Side chain swaps in a nanobody against a bacterial four helix bundle

The starting design is a 118-residue nanobody that sits against the helices of its target, a bacterial four helix bundle protein. All structures and binding outcomes here are computational predictions, not experimental measurements. Residues are numbered sequentially along each chain, without an antibody numbering scheme.

Target: MKTFRTFRLASKFYKLCRALPLKGTMRDQLLRAASSIALNLAEGRGKSSLKDQRRFFHIALGSLRECQAIFILEELEESPAYKVLDSLGAHLYRLIQNMQ

Starting nanobody: EVQLQASGGGLVQPGGSLRLSCAASGITSSSATMSWYRQAPGKQREVVATIYPDGDPEYQDSVEGRFTISRDMAKNTVYLQMNSLKPEDTAVYFCNAQRITPFYGDYWGQGTQVTVSS

Backbone model:
């Protein structure tokens, strides 16, 4: 299932984020945004209408963009987590496109 | 400038094979979602096969088992191996690259004609 595949990538990304050498407020913001991707994918997956599913997947995309911004601000683009984030974004974007 | 050069189309008999190539420049094919689309006369353009940055492939139901998408990172080239071709596969085939990191980009190559006919 394409949504389950994307959820597994979001889970992997979250676990990699937990291992990053970030501290304080920026770490808390990253982990909140990273978990939001996975949780909104799971919630959207449980909806019966495409409109409701799309709403949750767009929230996940917004959280993904927040993660991207944090990685840029913290100069973490060379980390393995950023590579997984790139793949996660590609999969999420295609899920949303397929619902249009 | 991003450029996608599609090639490998041609005329082939039913049951035959072709391999399409999409050479990319200005973009790294492993950092983008690479797709093959096709458009038959009078029909809407449709996605046929996709390969994600992580290498995960995805296929339209009508071609799964017959077509294989792959990537050669050294040549920055994406391939579509088309086996067991049918007349309904006749179309212009287009290469597409979508990038969302660091910025959104959506790039298209020129089409290559595939004709499956007796």
């Amino acid at each position: 299932m394409k949504t389950f595949r994307t959820f597994r990538l979001a889970s992997k990304f979250y676990k990699l984020c937990r291992a990053l050498p970030l501290k304080g407020t920026m770490r808390d913001q990253l982990l909140r945004a990273a978990s939001s991707i996975a949780l909104n994918l799971a919630e959207g997956r449980g909806k019966s209408s495409l409109k409701d599913q799309r709403r949750f997947f767009h929230i996940a995309l917004g959280s993904l963009r927040e993660c991207q911004a944090i990685f840029i601000l913290e100069e973490l683009e060379e980390s393995p987590a950023y590579k997984v984030l790139d793949s996660l974004g590609a999969h999420l974007y295609r899920l949303i496109q397929n619902m249009q | 400038e991003v450029q996608l050069q599609a090639s490998g189309g041609g005329l082939v008999q039913p049951g035959g094979s072709l391999r399409l190539s999409c050479a990319a420049s200005g973009i790294t094919s492993s950092s983008a979602t690479m797709s093959w689309y096709r458009q038959a006369p009078g029909k809407q353009r449709e996605v046929v096969a996709t390969i994600y940055p992580d290498g995960d492939p995805e296929y339209q139901d009508s071609v799964e088992g017959r077509f294989t998408i792959s990537r050669d990172m050294a040549k920055n080239t994406v391939y579509l191996q088309m086996n067991s071709l049918k007349p309904e596969d006749t179309a212009v085939y287009f290469c597409n690259a979508q990038r969302i990191t660091p910025f959104y980009g959506d790039y298209w190559g020129q089409g290559t004609q595939v004709t499956v006919s007796s």

In CDR2, the binder's Tyr52 lies across the target's Ala90, His91 and Arg94, and Pro53 rests on Ala90. Asp54 hydrogen bonds to the target's His91, while Asp56 and Glu58 pair with its Arg5, and Glu58 also with its Lys2. The binder's Ser35, Thr50 and Gln98 hydrogen bond to target Arg94. In CDR3, Ile100 and Tyr104 meet the target's Tyr93, and Thr101 reaches its Gln68, Tyr82 and Asp86. Each candidate is made from, and compared with, the working design, meaning the best so far.

The first candidate, S35N+D54S+I100P, ranks far worse. It has no reliable pose, so only the old contacts are known: Ser35 bonding to target Arg94, Asp54 to His91, and Ile100 lying against Gly89 and Tyr93 with a backbone hydrogen bond to Arg65. Proline restricts the backbone and serine drops a charge, but no single swap can be blamed.

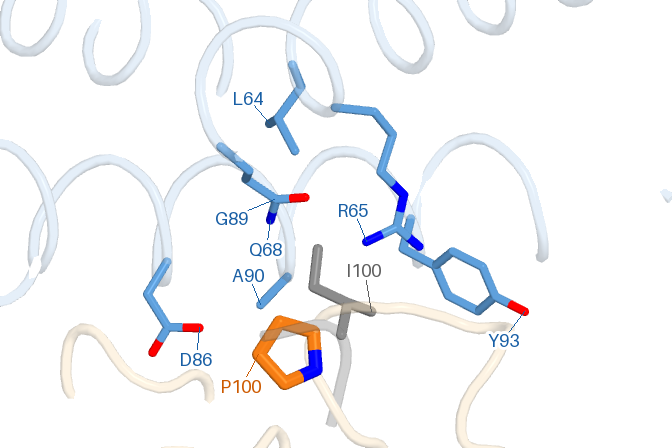
I100P overlaid on the earlier pose near target Arg65, Gly89 and Tyr93, with the old side chain gray, the new one orange and target residues blue. Throughout, dashed lines are the polar contacts of just the one model drawn; the text counts only contacts that most of the models share.

E58G is computed to be strongly unfavorable. Glu58 forms salt bridges with the target's Lys2 and Arg5, and with glycine the model cannot settle on a placement. Losing the acid that faces this basic patch is a likely cause, and added backbone flexibility may contribute.

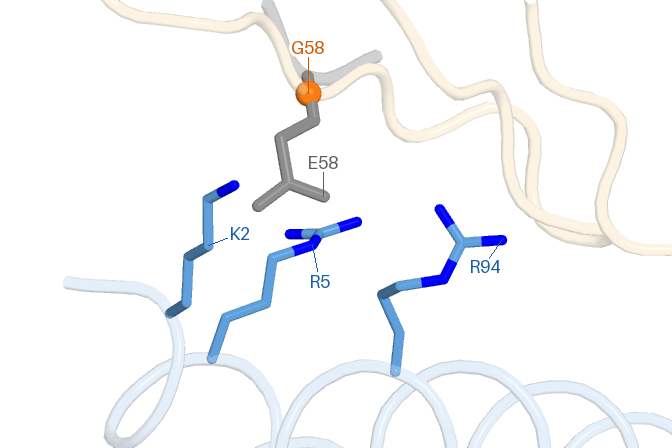
E58G with target Lys2, Arg5 and Arg94.

With Y52E, predicted binding is greatly reduced. The tyrosine ring covers target Ala90, His91 and Arg94, and the glutamate version yields no dependable complex. An acid might seem a good partner for arginine, but this spot apparently needs a broad, largely nonpolar face.

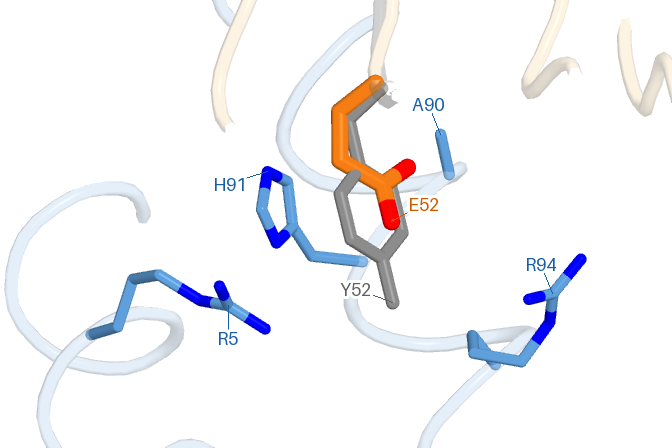
Y52E overlaid on the earlier pose beside target Ala90, His91 and Arg94.

For P53Y, the predicted effect is strongly negative. Pro53 fits against the target's small Ala90, and the candidate's pose is uncertain. Tyrosine may be too large there, or the loop may rely on proline for its shape.

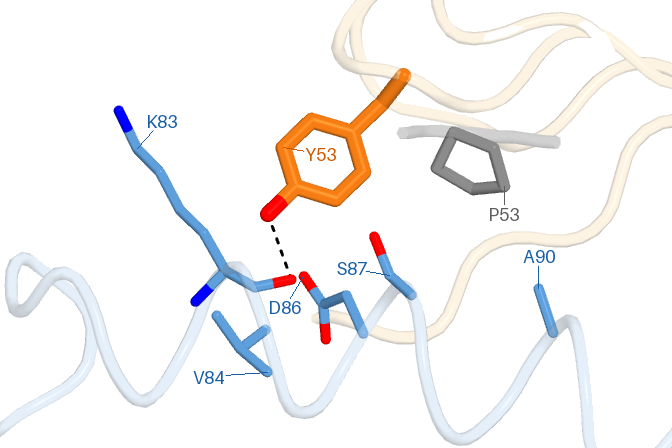
P53Y near target Asp86, Ser87 and Ala90.

D56T ranks better and becomes the working design. Asp56 touches target Arg5 and His91 and forms a salt bridge with the arginine. Thr56 keeps only the His91 contact, while the binder's Pro53 now also meets target Ser87. That salt bridge is evidently dispensable, perhaps because Glu58 already pairs with Arg5 and the loop seats better with one less charge.

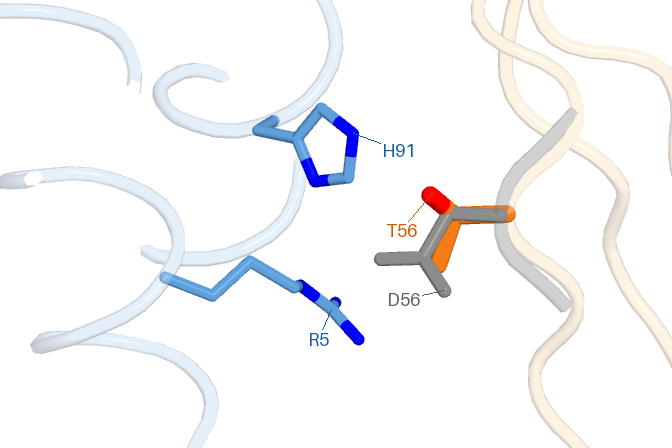
D56T beside target Arg5 and His91.

T33I+E58D+P102A is predicted to diminish binding. Ile33 makes fuller contact with target Ala90 and Arg94 than threonine does, and Asp58 keeps the salt bridges to Lys2 and Arg5, though with less packing. Pro102 only grazes target Gln68 and Tyr82, and alanine makes no lasting contact. The binder's Thr101 also lets go of those residues, and Pro53 leaves target Ser87. A loosened CDR3 could be the cost, but the swaps are not separated.

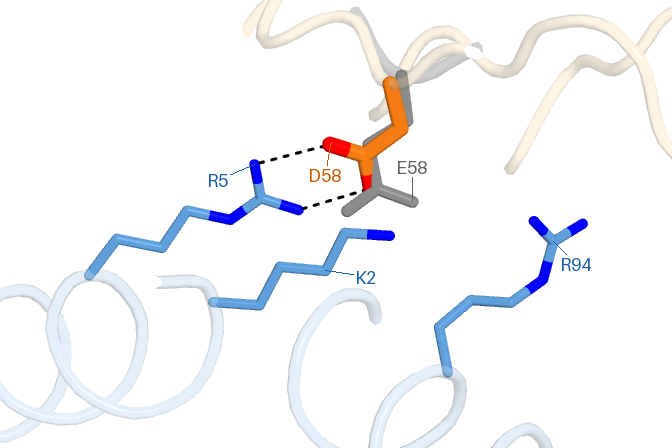
E58D facing target Lys2, Arg5 and Arg94.

Predicted binding falls sharply with S35D+D54P+Y104L, and no trustworthy pose emerges. The swaps alter the binder's hydrogen bond partner for target Arg94, remove the acid bonded to His91, and replace the ring lying against Tyr93. Proline cannot reproduce the side chain bond of Asp54, which makes it one suspect.

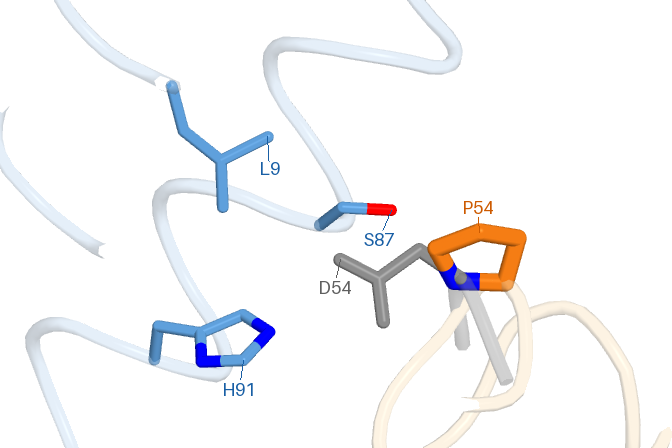
D54P overlaid on the earlier pose near target Ser87 and His91.

S31T+Y52M+D54N ranks much worse, and the model cannot place it with confidence. Ser31 only brushes target Asp86, so the other swaps look more consequential. Methionine lacks the flat ring that covers target Ala90, His91 and Arg94, and asparagine keeps the shape of Asp54 but not its charge.

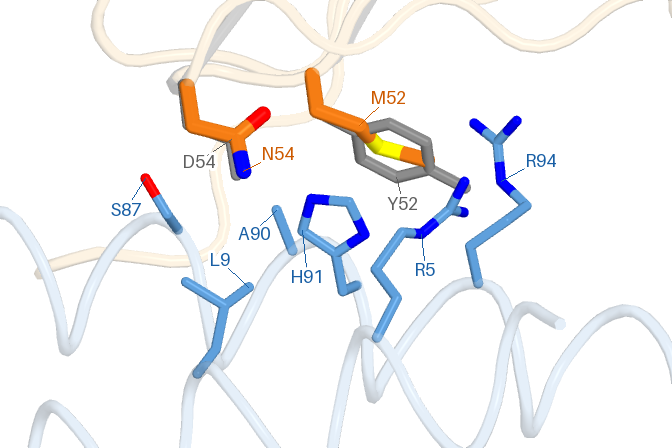
Y52M and D54N overlaid on the earlier pose near target Ser87, Ala90, His91 and Arg94.

The predicted effect of S35R+Y52L+Y104K is also heavily negative, with no clear binding mode. Arginine replaces a small hydrogen bond partner of target Arg94 and could repel it. The binder also loses the rings that lie against target His91 and Tyr93. Any of these could be responsible.

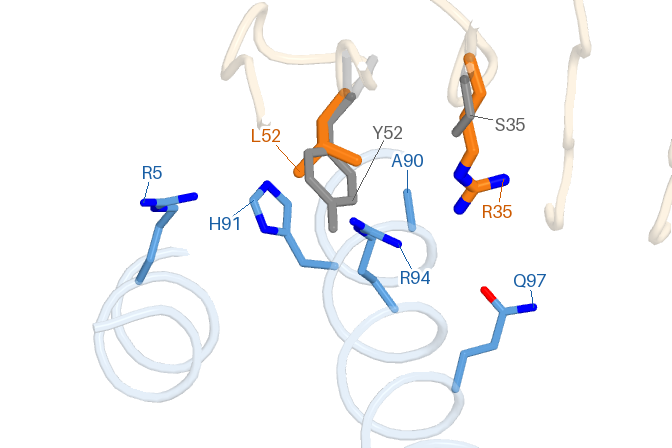
Y52L and S35R near target His91, Arg94 and Gln97.

D54Y is computed to be very unfavorable. Asp54 sits against target Ser87 and bonds to His91, whereas tyrosine leaves the pose unresolved. This single swap shows that position 54 is sensitive, though it cannot distinguish added bulk from lost charge.

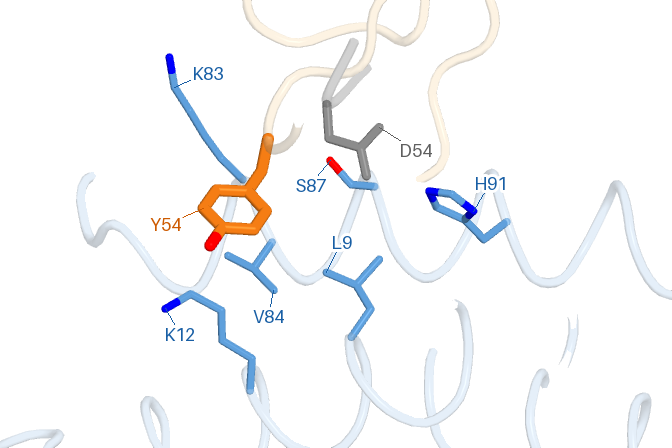
D54Y near target Leu9, Ser87 and His91.

S31R leaves predicted binding essentially unchanged and is not kept. Arginine could pair with the target's Asp86, but here it only skims that residue, as serine does. The binder's Gln98 gains contact with target Tyr93, to no evident benefit.

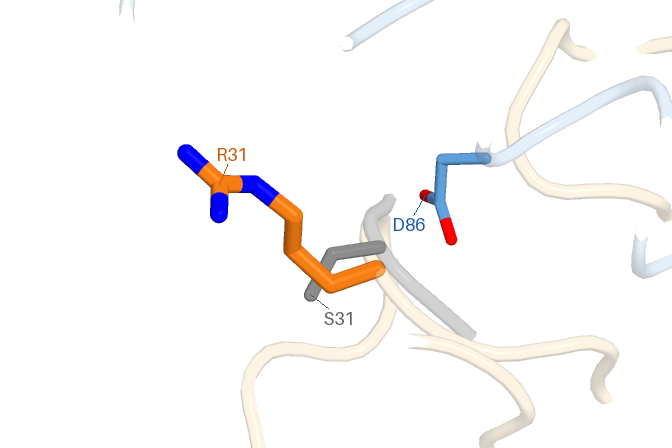
S31R beside target Asp86.

S31R+T50S+Y52F is predicted to boost binding, and all three swaps join D56T in the working design. This time Arg31 does form a salt bridge with target Asp86. Ser50 keeps the hydrogen bond to Arg94, and Phe52 covers Ala90, His91 and Arg94 as tyrosine did, so the ring's hydroxyl seems unnecessary. The binder's Glu58 gains a salt bridge to target Arg94, while Gln98 loses its bond to that arginine and Thr101 its packing against target Asp86. Since S31R alone is neutral, the gain appears to need at least one of the other swaps. Trimming those side chains may let the loops settle differently.

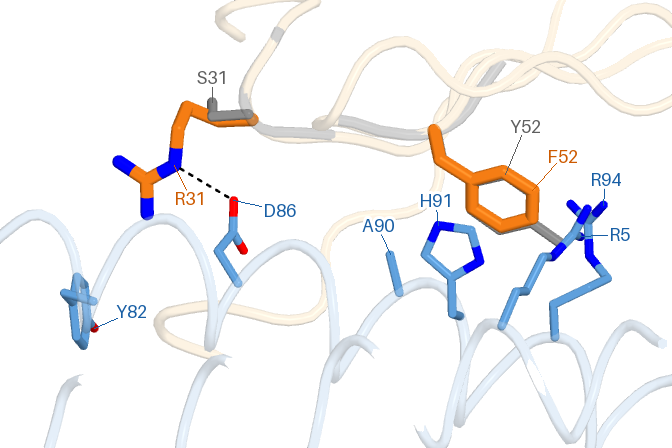
Y52F and S31R with target Asp86, Ala90, His91 and Arg94.

Q98W ranks worse. Tryptophan touches target Tyr93 just as glutamine does, and the binder's Arg31 picks up a salt bridge to target Glu78. However, Ile100 loses its backbone bond to target Arg65, and Thr101 loses hold of Gln68 and Tyr82. The large ring seems to nudge CDR3 out of place without reaching any new partner itself.

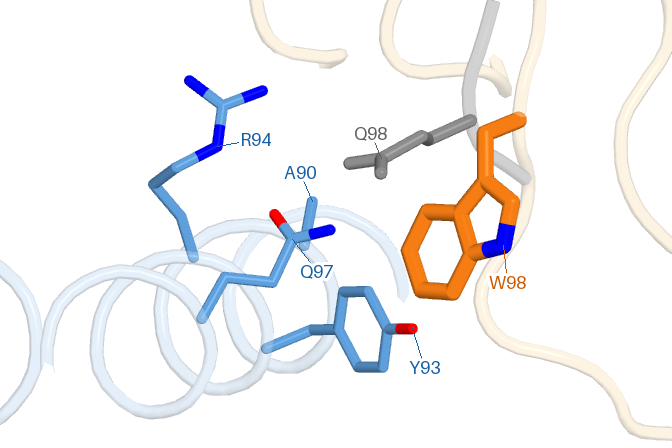
Q98W near target Tyr93, Arg94 and Gln97.

E58D on its own leaves predicted binding about the same, so glutamate stays. The shorter acid gives up the salt bridge to target Arg94 but keeps those to Lys2 and Arg5. Set beside the glycine result, this suggests that charge matters more than reach. It also hints that E58D was not the main problem in T33I+E58D+P102A, although the background differs.

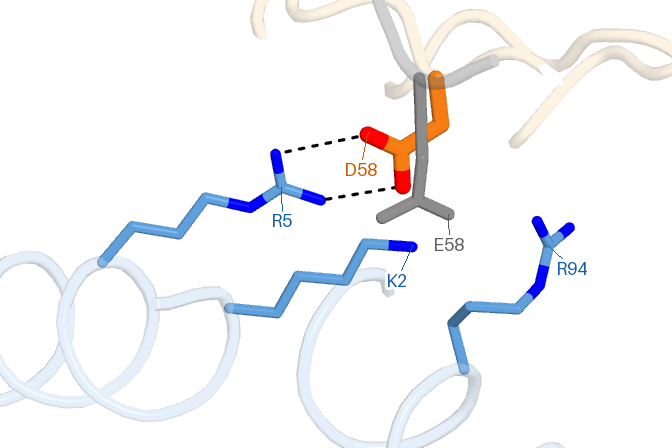
E58D with target Lys2, Arg5 and Arg94.

The predicted effect of S35D is neutral, and serine is retained. The hydrogen bond to target Arg94 becomes a salt bridge, the binder's Gln98 bonds to that arginine again, and Thr101 regains contact with target Asp86. Meanwhile the binder's Glu58 loses its own bridge to Arg94. The arginine seems to trade one acid for another, with no net gain.

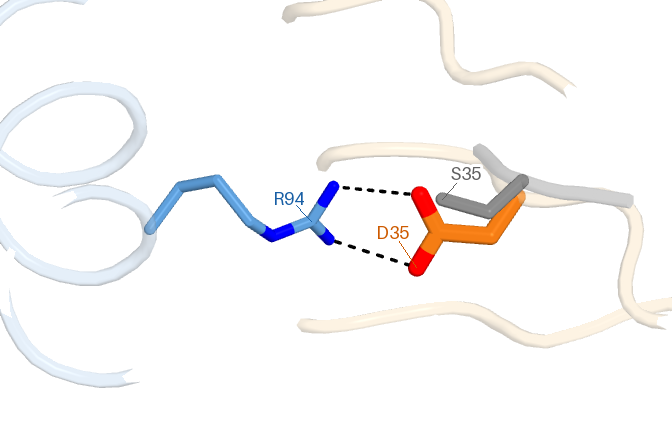
S35D beside target Arg94.

D54V is predicted to diminish binding severely. In the working design, Asp54 bonds to target His91 and, through its backbone, to Ser87. With valine there is no credible pose. Valine is close to aspartate in size, so bulk alone is a poor explanation at this position, and the missing carboxylate is a better one.

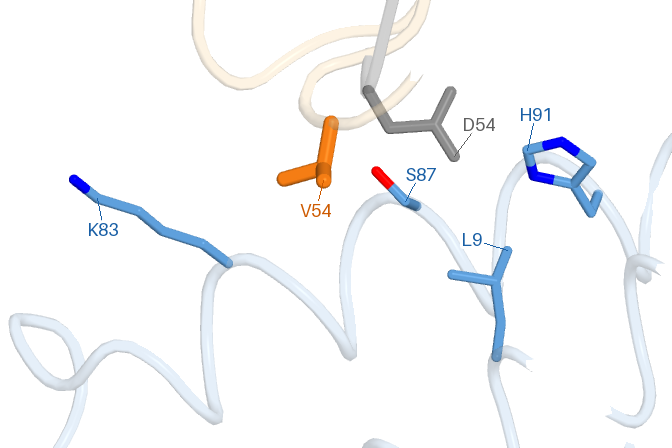
D54V near target Leu9, Ser87 and His91.

With T33L, predicted binding is improved, and the swap is carried forward. Threonine hardly reaches target Ala90 and Arg94, whereas leucine nestles against both, plausibly using the alanine's methyl and the nonpolar stem of the arginine. The binder's Arg31 and Pro53 close up against target Asp86, and framework Tyr37 bonds to target Gln97. In exchange, Thr56 leaves target His91, and Ile100 and Thr101 lose their bonds to Arg65 and Gln68. Isoleucine reached the same patch earlier in a poorer candidate, but its companion swaps prevent a fair comparison with leucine.

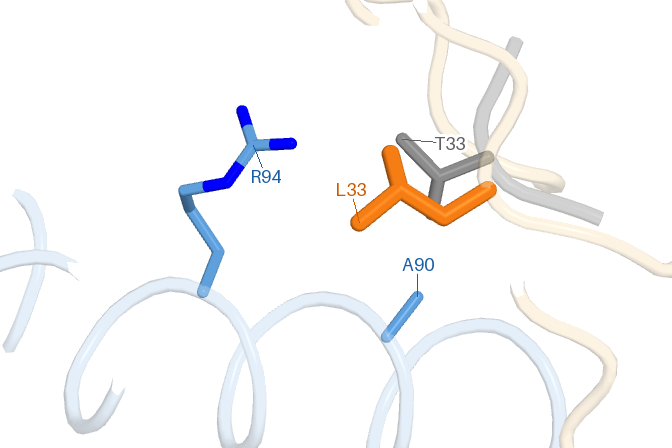
T33L against target Ala90 and Arg94.

F52I+E58D+Y104R ranks far worse, with its placement left in doubt. E58D was tolerated alone before T33L, so suspicion falls on the lost rings: Phe52 over target Ala90, His91 and Arg94, and Tyr104 against Tyr93. Their separate costs are unknown.

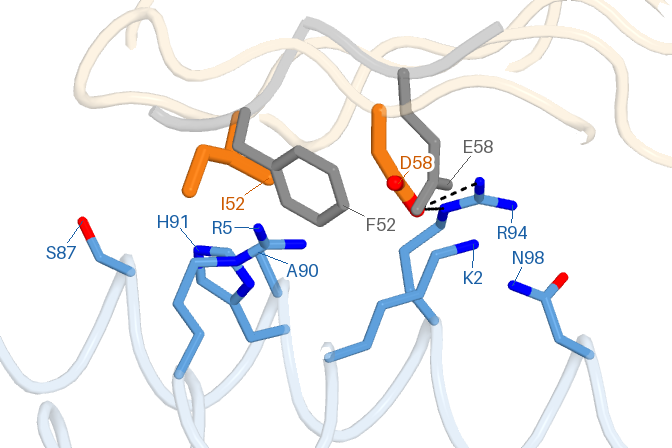
F52I and E58D near target Lys2, Arg5, His91 and Arg94.

D54E makes no real difference to predicted binding and is not adopted. Glutamate preserves the backbone bond to target Ser87 and the bond to His91, and adds a side chain bond to Ser87 and packing against His91. The binder's Thr101 also touches target Gln68. The extra contacts bring no evident gain, but this is the only replacement tried at position 54 that holds up, and the only one that keeps the carboxylate.

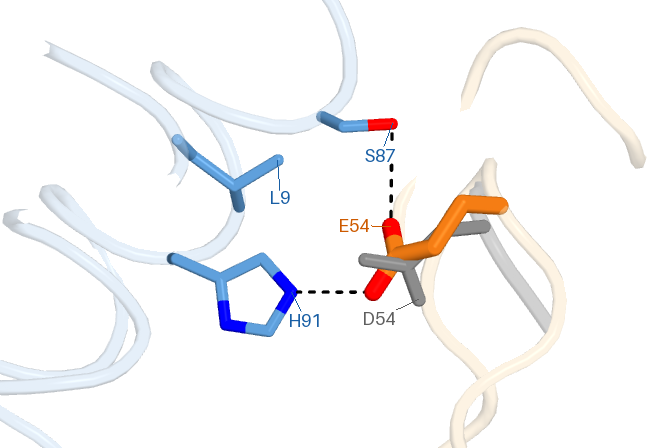
D54E beside target Ser87 and His91.

The best design overall is S31R+T33L+T50S+Y52F+D56T. It ranks far better than the start, and its predicted interface is confident.

Final nanobody: EVQLQASGGGLVQPGGSLRLSCAASGITSSRALMSWYRQAPGKQREVVASIFPDGTPEYQDSVEGRFTISRDMAKNTVYLQMNSLKPEDTAVYFCNAQRITPFYGDYWGQGTQVTVSS

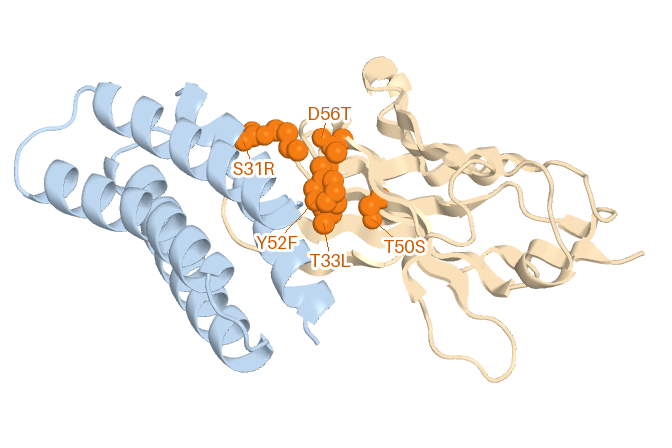
The final complex, with the target pale blue, the binder pale orange and the side chains that differ from the start as orange spheres.

The predictions favor a binder that covers the target's Ala90, His91 and Arg94 with nonpolar side chains and places polar partners around them. That means an aromatic ring at binder position 52, leucine at 33 and the compact proline at 53. Position 54 wants an acid for target Ser87 and His91, and position 58 wants one for the basic patch around Lys2. Aspartate or glutamate serves at either, while neutral threonine is preferred to aspartate at 56.

Around that core, the favored design offers small hydroxyl side chains at 35 and 50 to target Arg94, with aspartate also tolerated at 35. Arg31 pairs with target Asp86, though it helps only as part of a combination, if at all. In CDR3, Ile100 and Tyr104 lie against target Tyr93, Thr101 meets Tyr82, Leu85 and Asp86, and Phe103 touches Ile72, but none of these binder residues is tested alone.

The predictions argue against removing the acid at 54 or 58, dropping the ring at 52, or putting a large aromatic at 53 or 98. Replacing Tyr104 also looks risky, although that evidence comes only from combined swaps. An added salt bridge or hydrogen bond is not enough by itself to improve predicted binding, so each swap is best judged by what happens across the whole interface.